# Matching a helical minibinder to a YceI-like domain

A protein surface that mixes nonpolar and charged side chains sets a double problem: a partner has to cover the former without stranding the latter away from water or a countercharge. The target here, a lipid/polyisoprenoid-binding YceI-like domain-containing protein from Flavobacteriales, presents such a surface along its strands and adjoining loops. The structures and effects described below are a model's predictions, plausible but untested by experiment.

Target sequence: MKSIITIFCICFCLATVNSQERYFTKSGSINFFSKAPLEDITADNNQVLSIIDASNSKMAISILMKSFLFDKALMQEHFNENYVESDKYPKATFKGEILEFNELSENPNEFKVKGILNIHGVAKEITVNATMYKKDDTIFATGNFLINLEDFNIKIPAVVAKNIAKNIKVTFNFKHTPFKK

Starting binder, 92 residues: MKKEEIIEIIKKYIEIFEDILTSGSPEDFLVALLSLDLDIDDPDPEFNKEYDKADDIFVKIYDSNDEKEFKEALKKIIKIFEKLLEELEEEE

Here is the predicted structure of the unmutated complex.
Amino acid sequence: MKSIITIFCICFCLATVNSQERYFTKSGSINFFSKAPLEDITADNNQVLSIIDASNSKMAISILMKSFLFDKALMQEHFNENYVESDKYPKATFKGEILEFNELSENPNEFKVKGILNIHGVAKEITVNATMYKKDDTIFATGNFLINLEDFNIKIPAVVAKNIAKNIKVTFNFKHTPFKK
Amino acid sequence: MKKEEIIEIIKKYIEIFEDILTSGSPEDFLVALLSLDLDIDDPDPEFNKEYDKADDIFVKIYDSNDEKEFKEALKKIIKIFEKLLEELEEEE
């Protein structure tokens, strides 16, 4: 009788230890960069939302296009009004899975993240490398990848196009904390 | 994903949205919307259409400091998912 009660208490404690499943940030960082002959073009967004579900290795990212900041106001206006059309397509999104995801330690490890990137109303499947580690219940994820503007129907006039690379470098840096709700 | 599973997930998130309405923040709601998208596997076009409506409403008030505006937007979004739930249950 005592052994049965002890086993039940142990099982209950183990079940409660596995309760932390989701990690999130509301201040994720994304930079994009385009090398250009006259001036390099870059923008920063520090209001990116990201969720990782550690139980099933899924993740989702939401990027408000109007939160991208440029040094030059005219370039920011063109980005929003003419290129990505942010009034019509206010968000870019990513939904996907971290492939071969396993228990994270403080030692950085590289994972492939595969999913659907939606920009400018166009959905494309992508796979990117992300460096991830976990410290103090925080999941850090960093990496970079290229996107091609033509893949997302983002049209650049020929006179402007000579100043903007078609392949844009995207760099991300996310710090996910436990979601307690 | 089976229709019955989608119905149960939507019911769960309607309760979460109602809880946020009473004591939550715009950020709590945005996280909940993103979580709903994560929980629905391979959604059909009707779910995507209603989700996009909800997201469009939220984006318009995301940077608002007006609590009344936030609560009114969240009530509209809850009705979107209640209507979707009703339609899904009628098809059974």

The starting binder lays its second helix across the strands, with contacts also coming from the following loop and third helix. Each variant is made from, and compared with, the best design so far.

## V to L at position 59

This mutation in the third helix is predicted to be tolerated, with no clear gain. Binder V59 packs against target L64, whereas leucine only grazes L64 and K91. The extra carbon finds no firm contact, and valine stays.

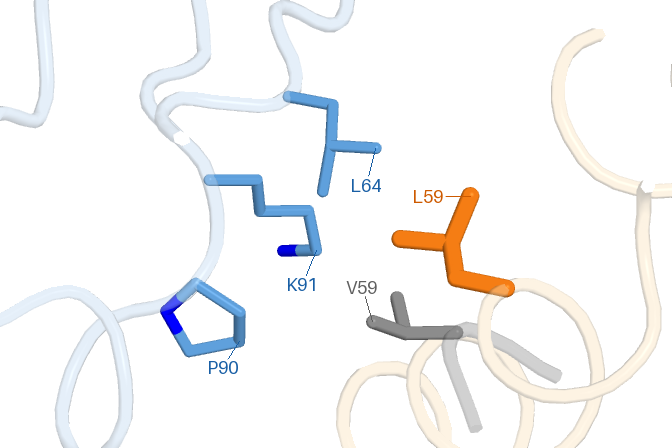
V to L at position 59 near target L64, P90 and K91, with the old side chain gray, the new one orange and target residues blue. Dashes in these pictures mark polar contacts in a single prediction; the discussion ignores those that don't recur across predictions.

## D to K at position 55

The predicted effect of this charge reversal is negative. D55, in the binder's third helix, forms a salt bridge with target K91, and the variant has no reliable docking position. Lysine probably turns an attraction into a repulsion.

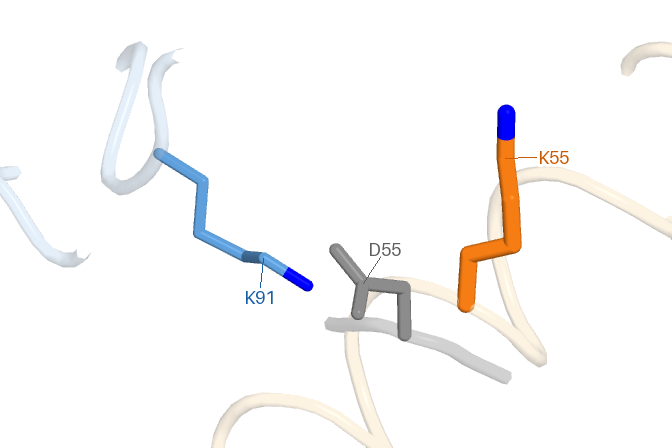
D to K at position 55, overlaid on the earlier pose, beside target K91.

## L to H at position 38

Histidine at this second-helix position is predicted to be severely damaging. Binder L38 nestles against target I51, K58, M59 and A60, but the variant cannot be placed with confidence. A flat, polar ring seems a poor substitute for leucine in this largely nonpolar seat.

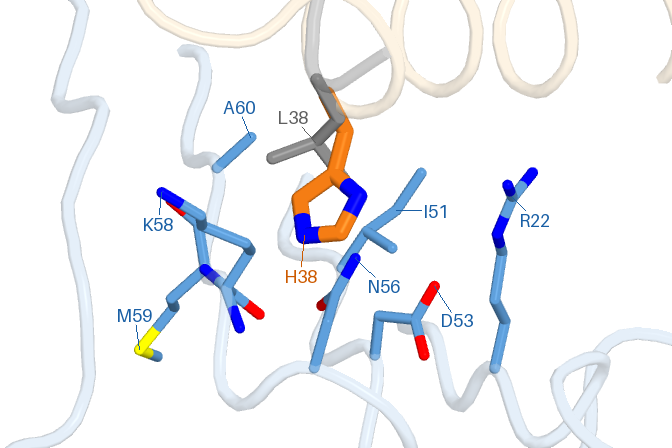
L to H at position 38 among target R22, I51, K58, M59 and A60.

## L to Q at position 34

Glutamine here has a strongly negative predicted effect. Binder L34, a helical turn before L38, also covers target I51 and A60, and without it the binding mode becomes uncertain. Burying an amide against these side chains would cost hydration and return no hydrogen bonds.

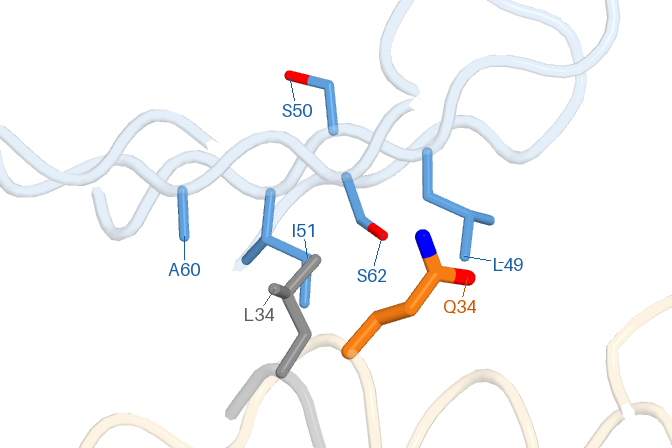
L to Q at position 34, overlaid on the earlier pose, near target L49, I51 and A60.

## D to Y at position 28

This second-helix mutation is predicted to be very damaging. Binder D28 has no persistent contact with the target, yet the tyrosine variant lacks a dependable pose. The contacts do not explain the loss.

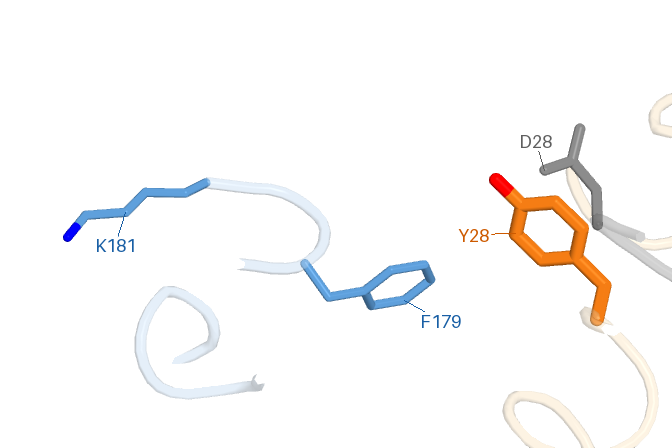
D to Y at position 28 near target F179 and K181.

## E to Q at position 27, L to Q at position 38 and D to E at position 41

Together these mutations have a strongly negative predicted effect, and no convincing complex emerges. Neutralizing binder E27 removes its salt bridge to target K26, glutamine makes position 38 polar, and glutamate lengthens the loop side chain that pairs with target K58. The polarity at 38 is a plausible cause, but the contributions cannot be separated.

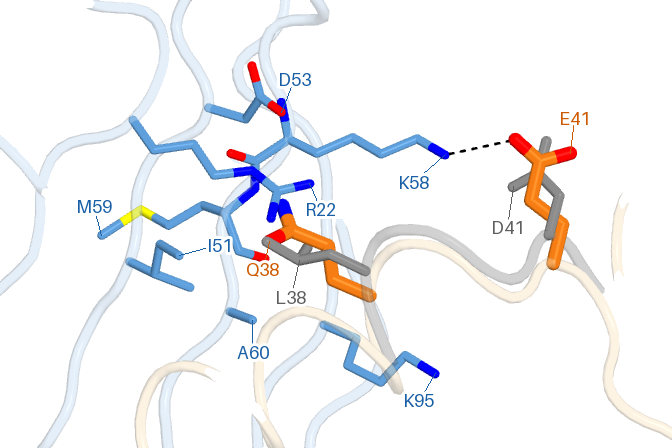
L to Q at position 38 and D to E at position 41 near target I51, K58, A60 and K95.

## D to N at position 39

Exchanging this acid for its amide is predicted to be highly damaging. D39, at the end of the binder's second helix, forms a salt bridge with target R22, and the variant's placement is unresolved. Since asparagine keeps nearly the same shape, the charge is probably what matters.

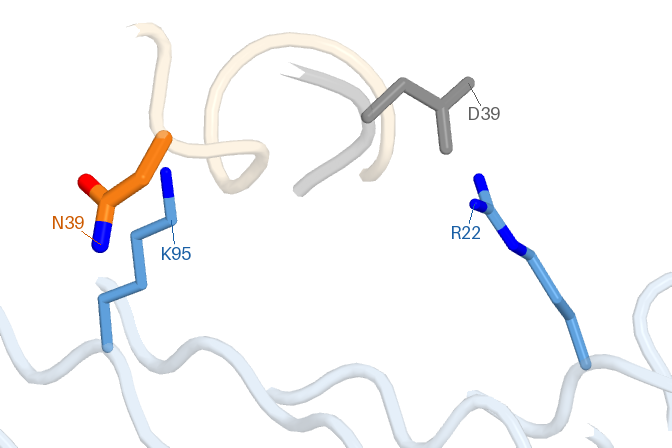
D to N at position 39, overlaid on the earlier pose, near target R22 and K95.

## L to E at position 38

The predicted effect of glutamate is strongly negative. The leucine's packing around target I51 and A60 gives way to an uncertain pose. Although target K58 is close, it apparently cannot repay the cost of burying a carboxylate. As with histidine and glutamine, polarity seems ill suited to this position.

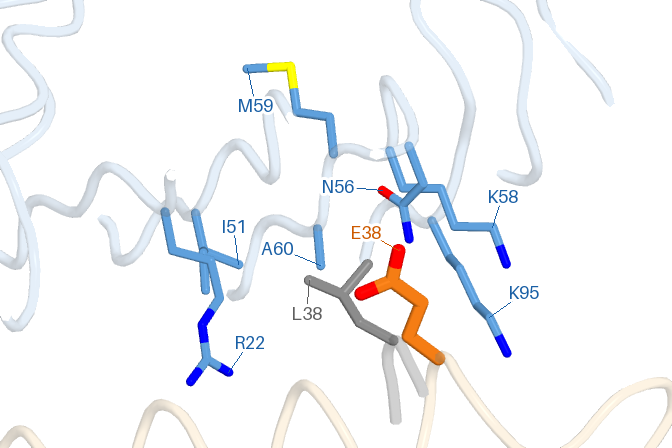
L to E at position 38 among target I51, K58, M59, A60 and K95.

## L to R at position 34

Arginine is predicted to be severely damaging. It replaces the leucine over target I51 and A60, and no well-defined binding mode remains. Both this result and that for glutamine suggest that the patch needs a nonpolar cover.

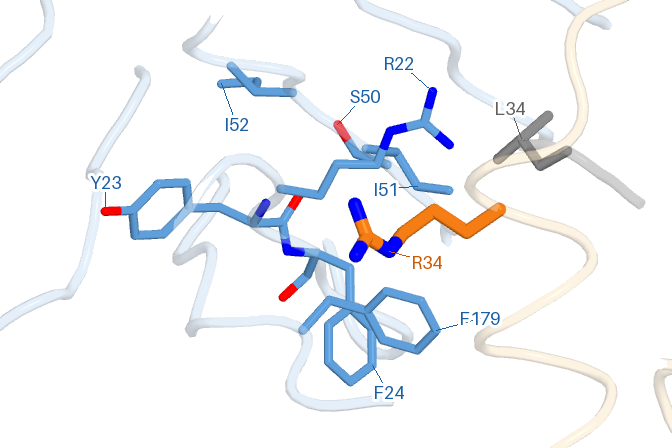
L to R at position 34, overlaid on the earlier pose, near target R22, F24 and I51.

## I to P at position 20

Proline in the first helix has a strongly negative predicted effect. Binder I20 makes no lasting target contact, yet the variant does not dock reliably. Proline lacks the backbone NH that a helix uses for hydrogen bonding, so it may disturb the binder's own fold.

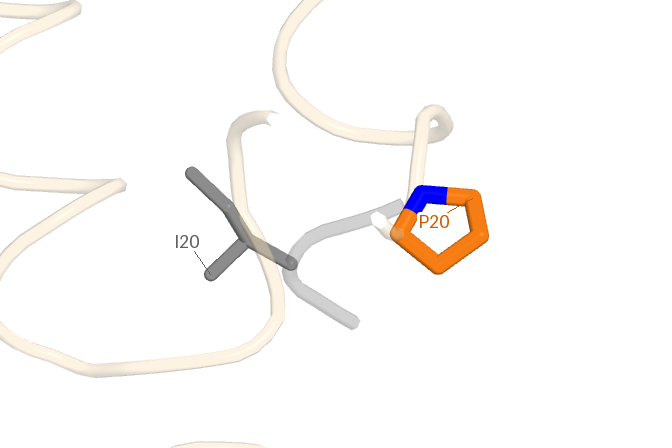
I to P at position 20, with no target residue close enough to draw.

## D to F at position 37

This second-helix mutation is predicted to be advantageous. Binder D37 forms a salt bridge and a backbone hydrogen bond with target K95. Phenylalanine gives up the bridge but keeps the hydrogen bond and packs against target A60, T93 and K95, while binder L34 gains contact with target S50. Covering these methyl and methylene groups appears to be worth more than the ion pair. The variant becomes the best design so far.

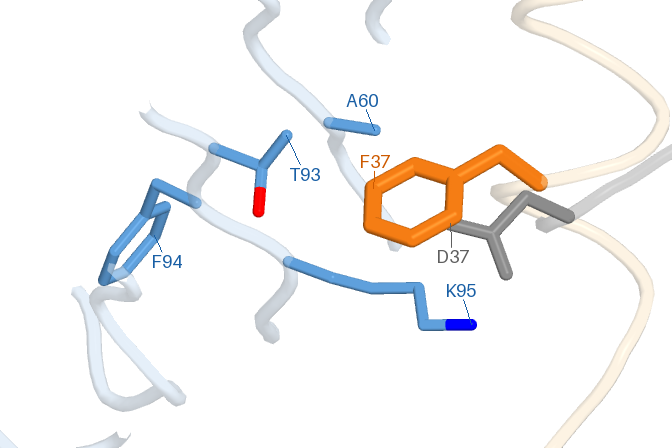
D to F at position 37 near target A60, T93, F94 and K95.

## V to I at position 31, A to H at position 32 and V to L at position 59

The predicted effect of this combination is positive. Binder I31 keeps valine's contacts with target F24 and F179 and also reaches I51. H32 rests on target F179, where alanine had no steady contact, and L59 shifts from target L64 to P90 and K91.

Broader packing probably explains the gain. L59 alone made little difference earlier, which points toward positions 31 and 32, but neither is tested separately. All three mutations are carried forward.

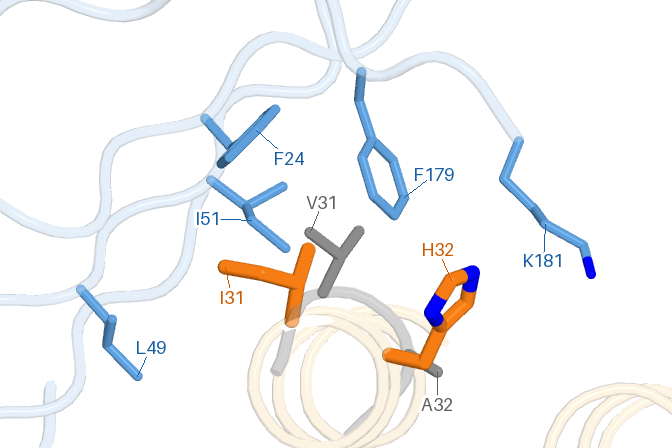
V to I at position 31 and A to H at position 32 near target F24, I51 and F179.

## S to W at position 35

Tryptophan in the second helix is predicted to be advantageous. Binder S35 hydrogen-bonds to target R22, whereas the indole spreads across R22, I51, I52, D53 and F179. A broad aromatic ring suits both hydrocarbon and arginine neighbors. That coverage seems to outweigh the lost hydrogen bond, the loss of binder L34's contact with target S50, and the approach of binder K12 to the like-charged R22. This is now the best design so far.

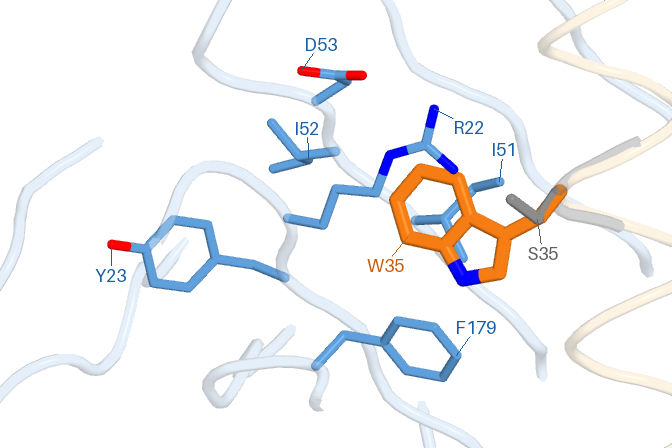
S to W at position 35 near target R22, I51, I52, D53 and F179.

## W to D at position 35, I to V at position 40 and F to N at position 58

This set is predicted to be very damaging. Binder D35 forms a salt bridge with target R22 and still touches I51 and F179, but no longer packs on R22, I52 or D53. Binder I31 also loses target K26 and I51. V40 preserves the loop's backbone hydrogen bond to target K95, and binder position 58 has no steady target contact before or after. Losing the indole is a likely cause, though this variant cannot isolate it.

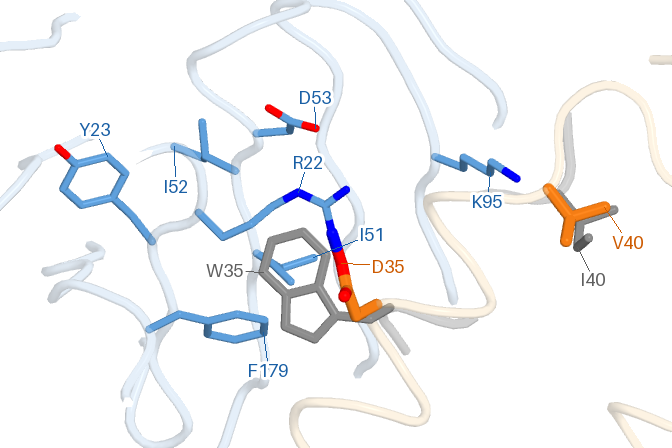
W to D at position 35 and I to V at position 40 near target R22, I51, K95 and F179.

## P to L at position 26, W to D at position 35 and I to V at position 40

The combined predicted effect is strongly negative. Binder D35 pairs with target R22 and K181, but of tryptophan's packing retains only I51, and binder I31 and L34 both lose contacts. V40 keeps its backbone hydrogen bond, while binder position 26 stays out of steady contact. The added ion pairs do not appear to make up for the lost packing.

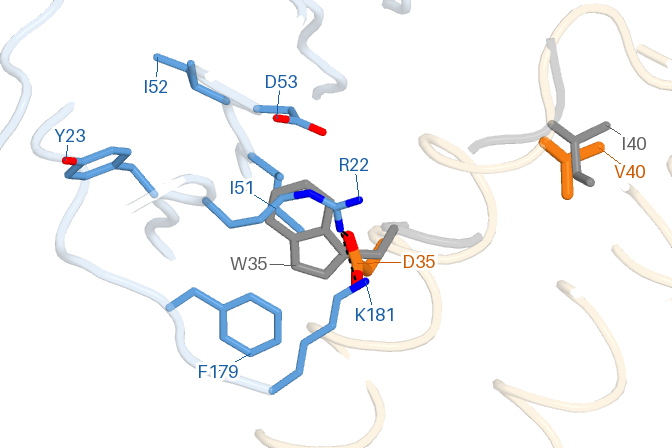
W to D at position 35 and I to V at position 40 near target R22, I51, F179 and K181.

## Y to E at position 62

This loop mutation is predicted to be tolerated, leaving the design about level. Binder Y62 packs against target L64, which glutamate only brushes. The contact seems to contribute little, and tyrosine is retained.

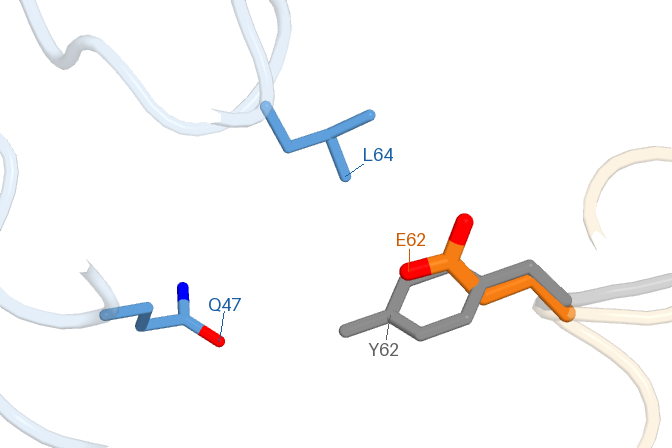
Y to E at position 62 near target Q47 and L64.

## W to D at position 35

On its own, this mutation is predicted to be severely damaging. Binder D35 again pairs with target R22 and touches I51 and F179, while the wider packing of the indole disappears. The mutation is thus enough to account for a large loss in both combinations that contain it. With tryptophan favored over serine and aspartate alike, surface coverage appears to count for more here than a polar link to R22.

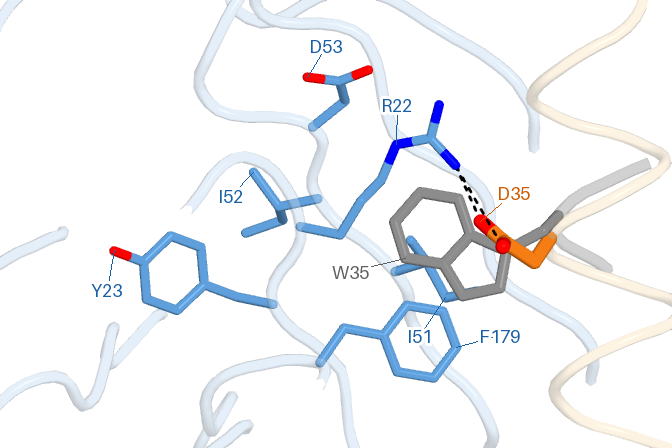
W to D at position 35 near target R22, I51, I52, D53 and F179.

## The resulting design

The best design overall carries V to I at position 31, A to H at position 32, S to W at position 35, D to F at position 37 and V to L at position 59. It is predicted to be far better than the start, with a confidently modelled interface.

Final sequence: MKKEEIIEIIKKYIEIFEDILTSGSPEDFLIHLLWLFLDIDDPDPEFNKEYDKADDIFLKIYDSNDEKEFKEALKKIIKIFEKLLEELEEEE

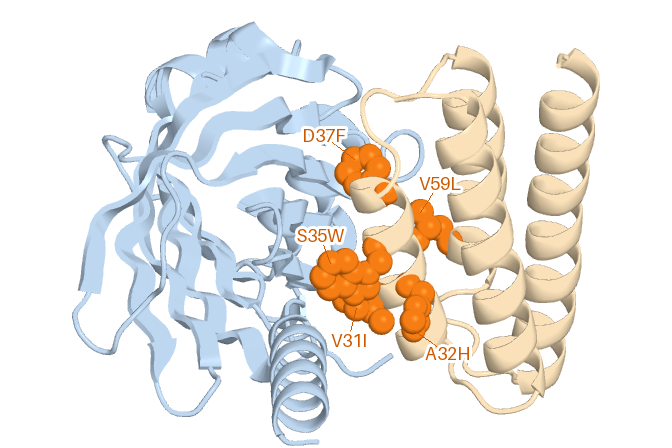
The final complex, with the target pale blue, the binder pale orange and side chains that differ from the start as orange spheres.

## What this target asks of a binder

The predictions favor a second helix with a broad nonpolar face centered on target I51 and A60. Binder positions 34 and 38 suit leucine, position 35 a large aromatic reaching from target R22 to F179, and position 37 an aromatic against target T93 and K95. Binder I31 and H32 extend the cover over target F179, although their support comes only from a combined variant.

Around this face, the predictions favor acids at binder positions 39 and 55, opposite target R22 and K91. Binder D41 pairs with target K58, and the backbone at binder positions 37 and 40 holds target K95, though these links are not tested individually. Binder positions 59 and 62 appear more forgiving.

The changes to avoid are polar or charged side chains at binder positions 34 and 38, aspartate in place of W35, neutralizing D39, reversing the charge of D55, proline at position 20 and, for unclear reasons, tyrosine at position 28.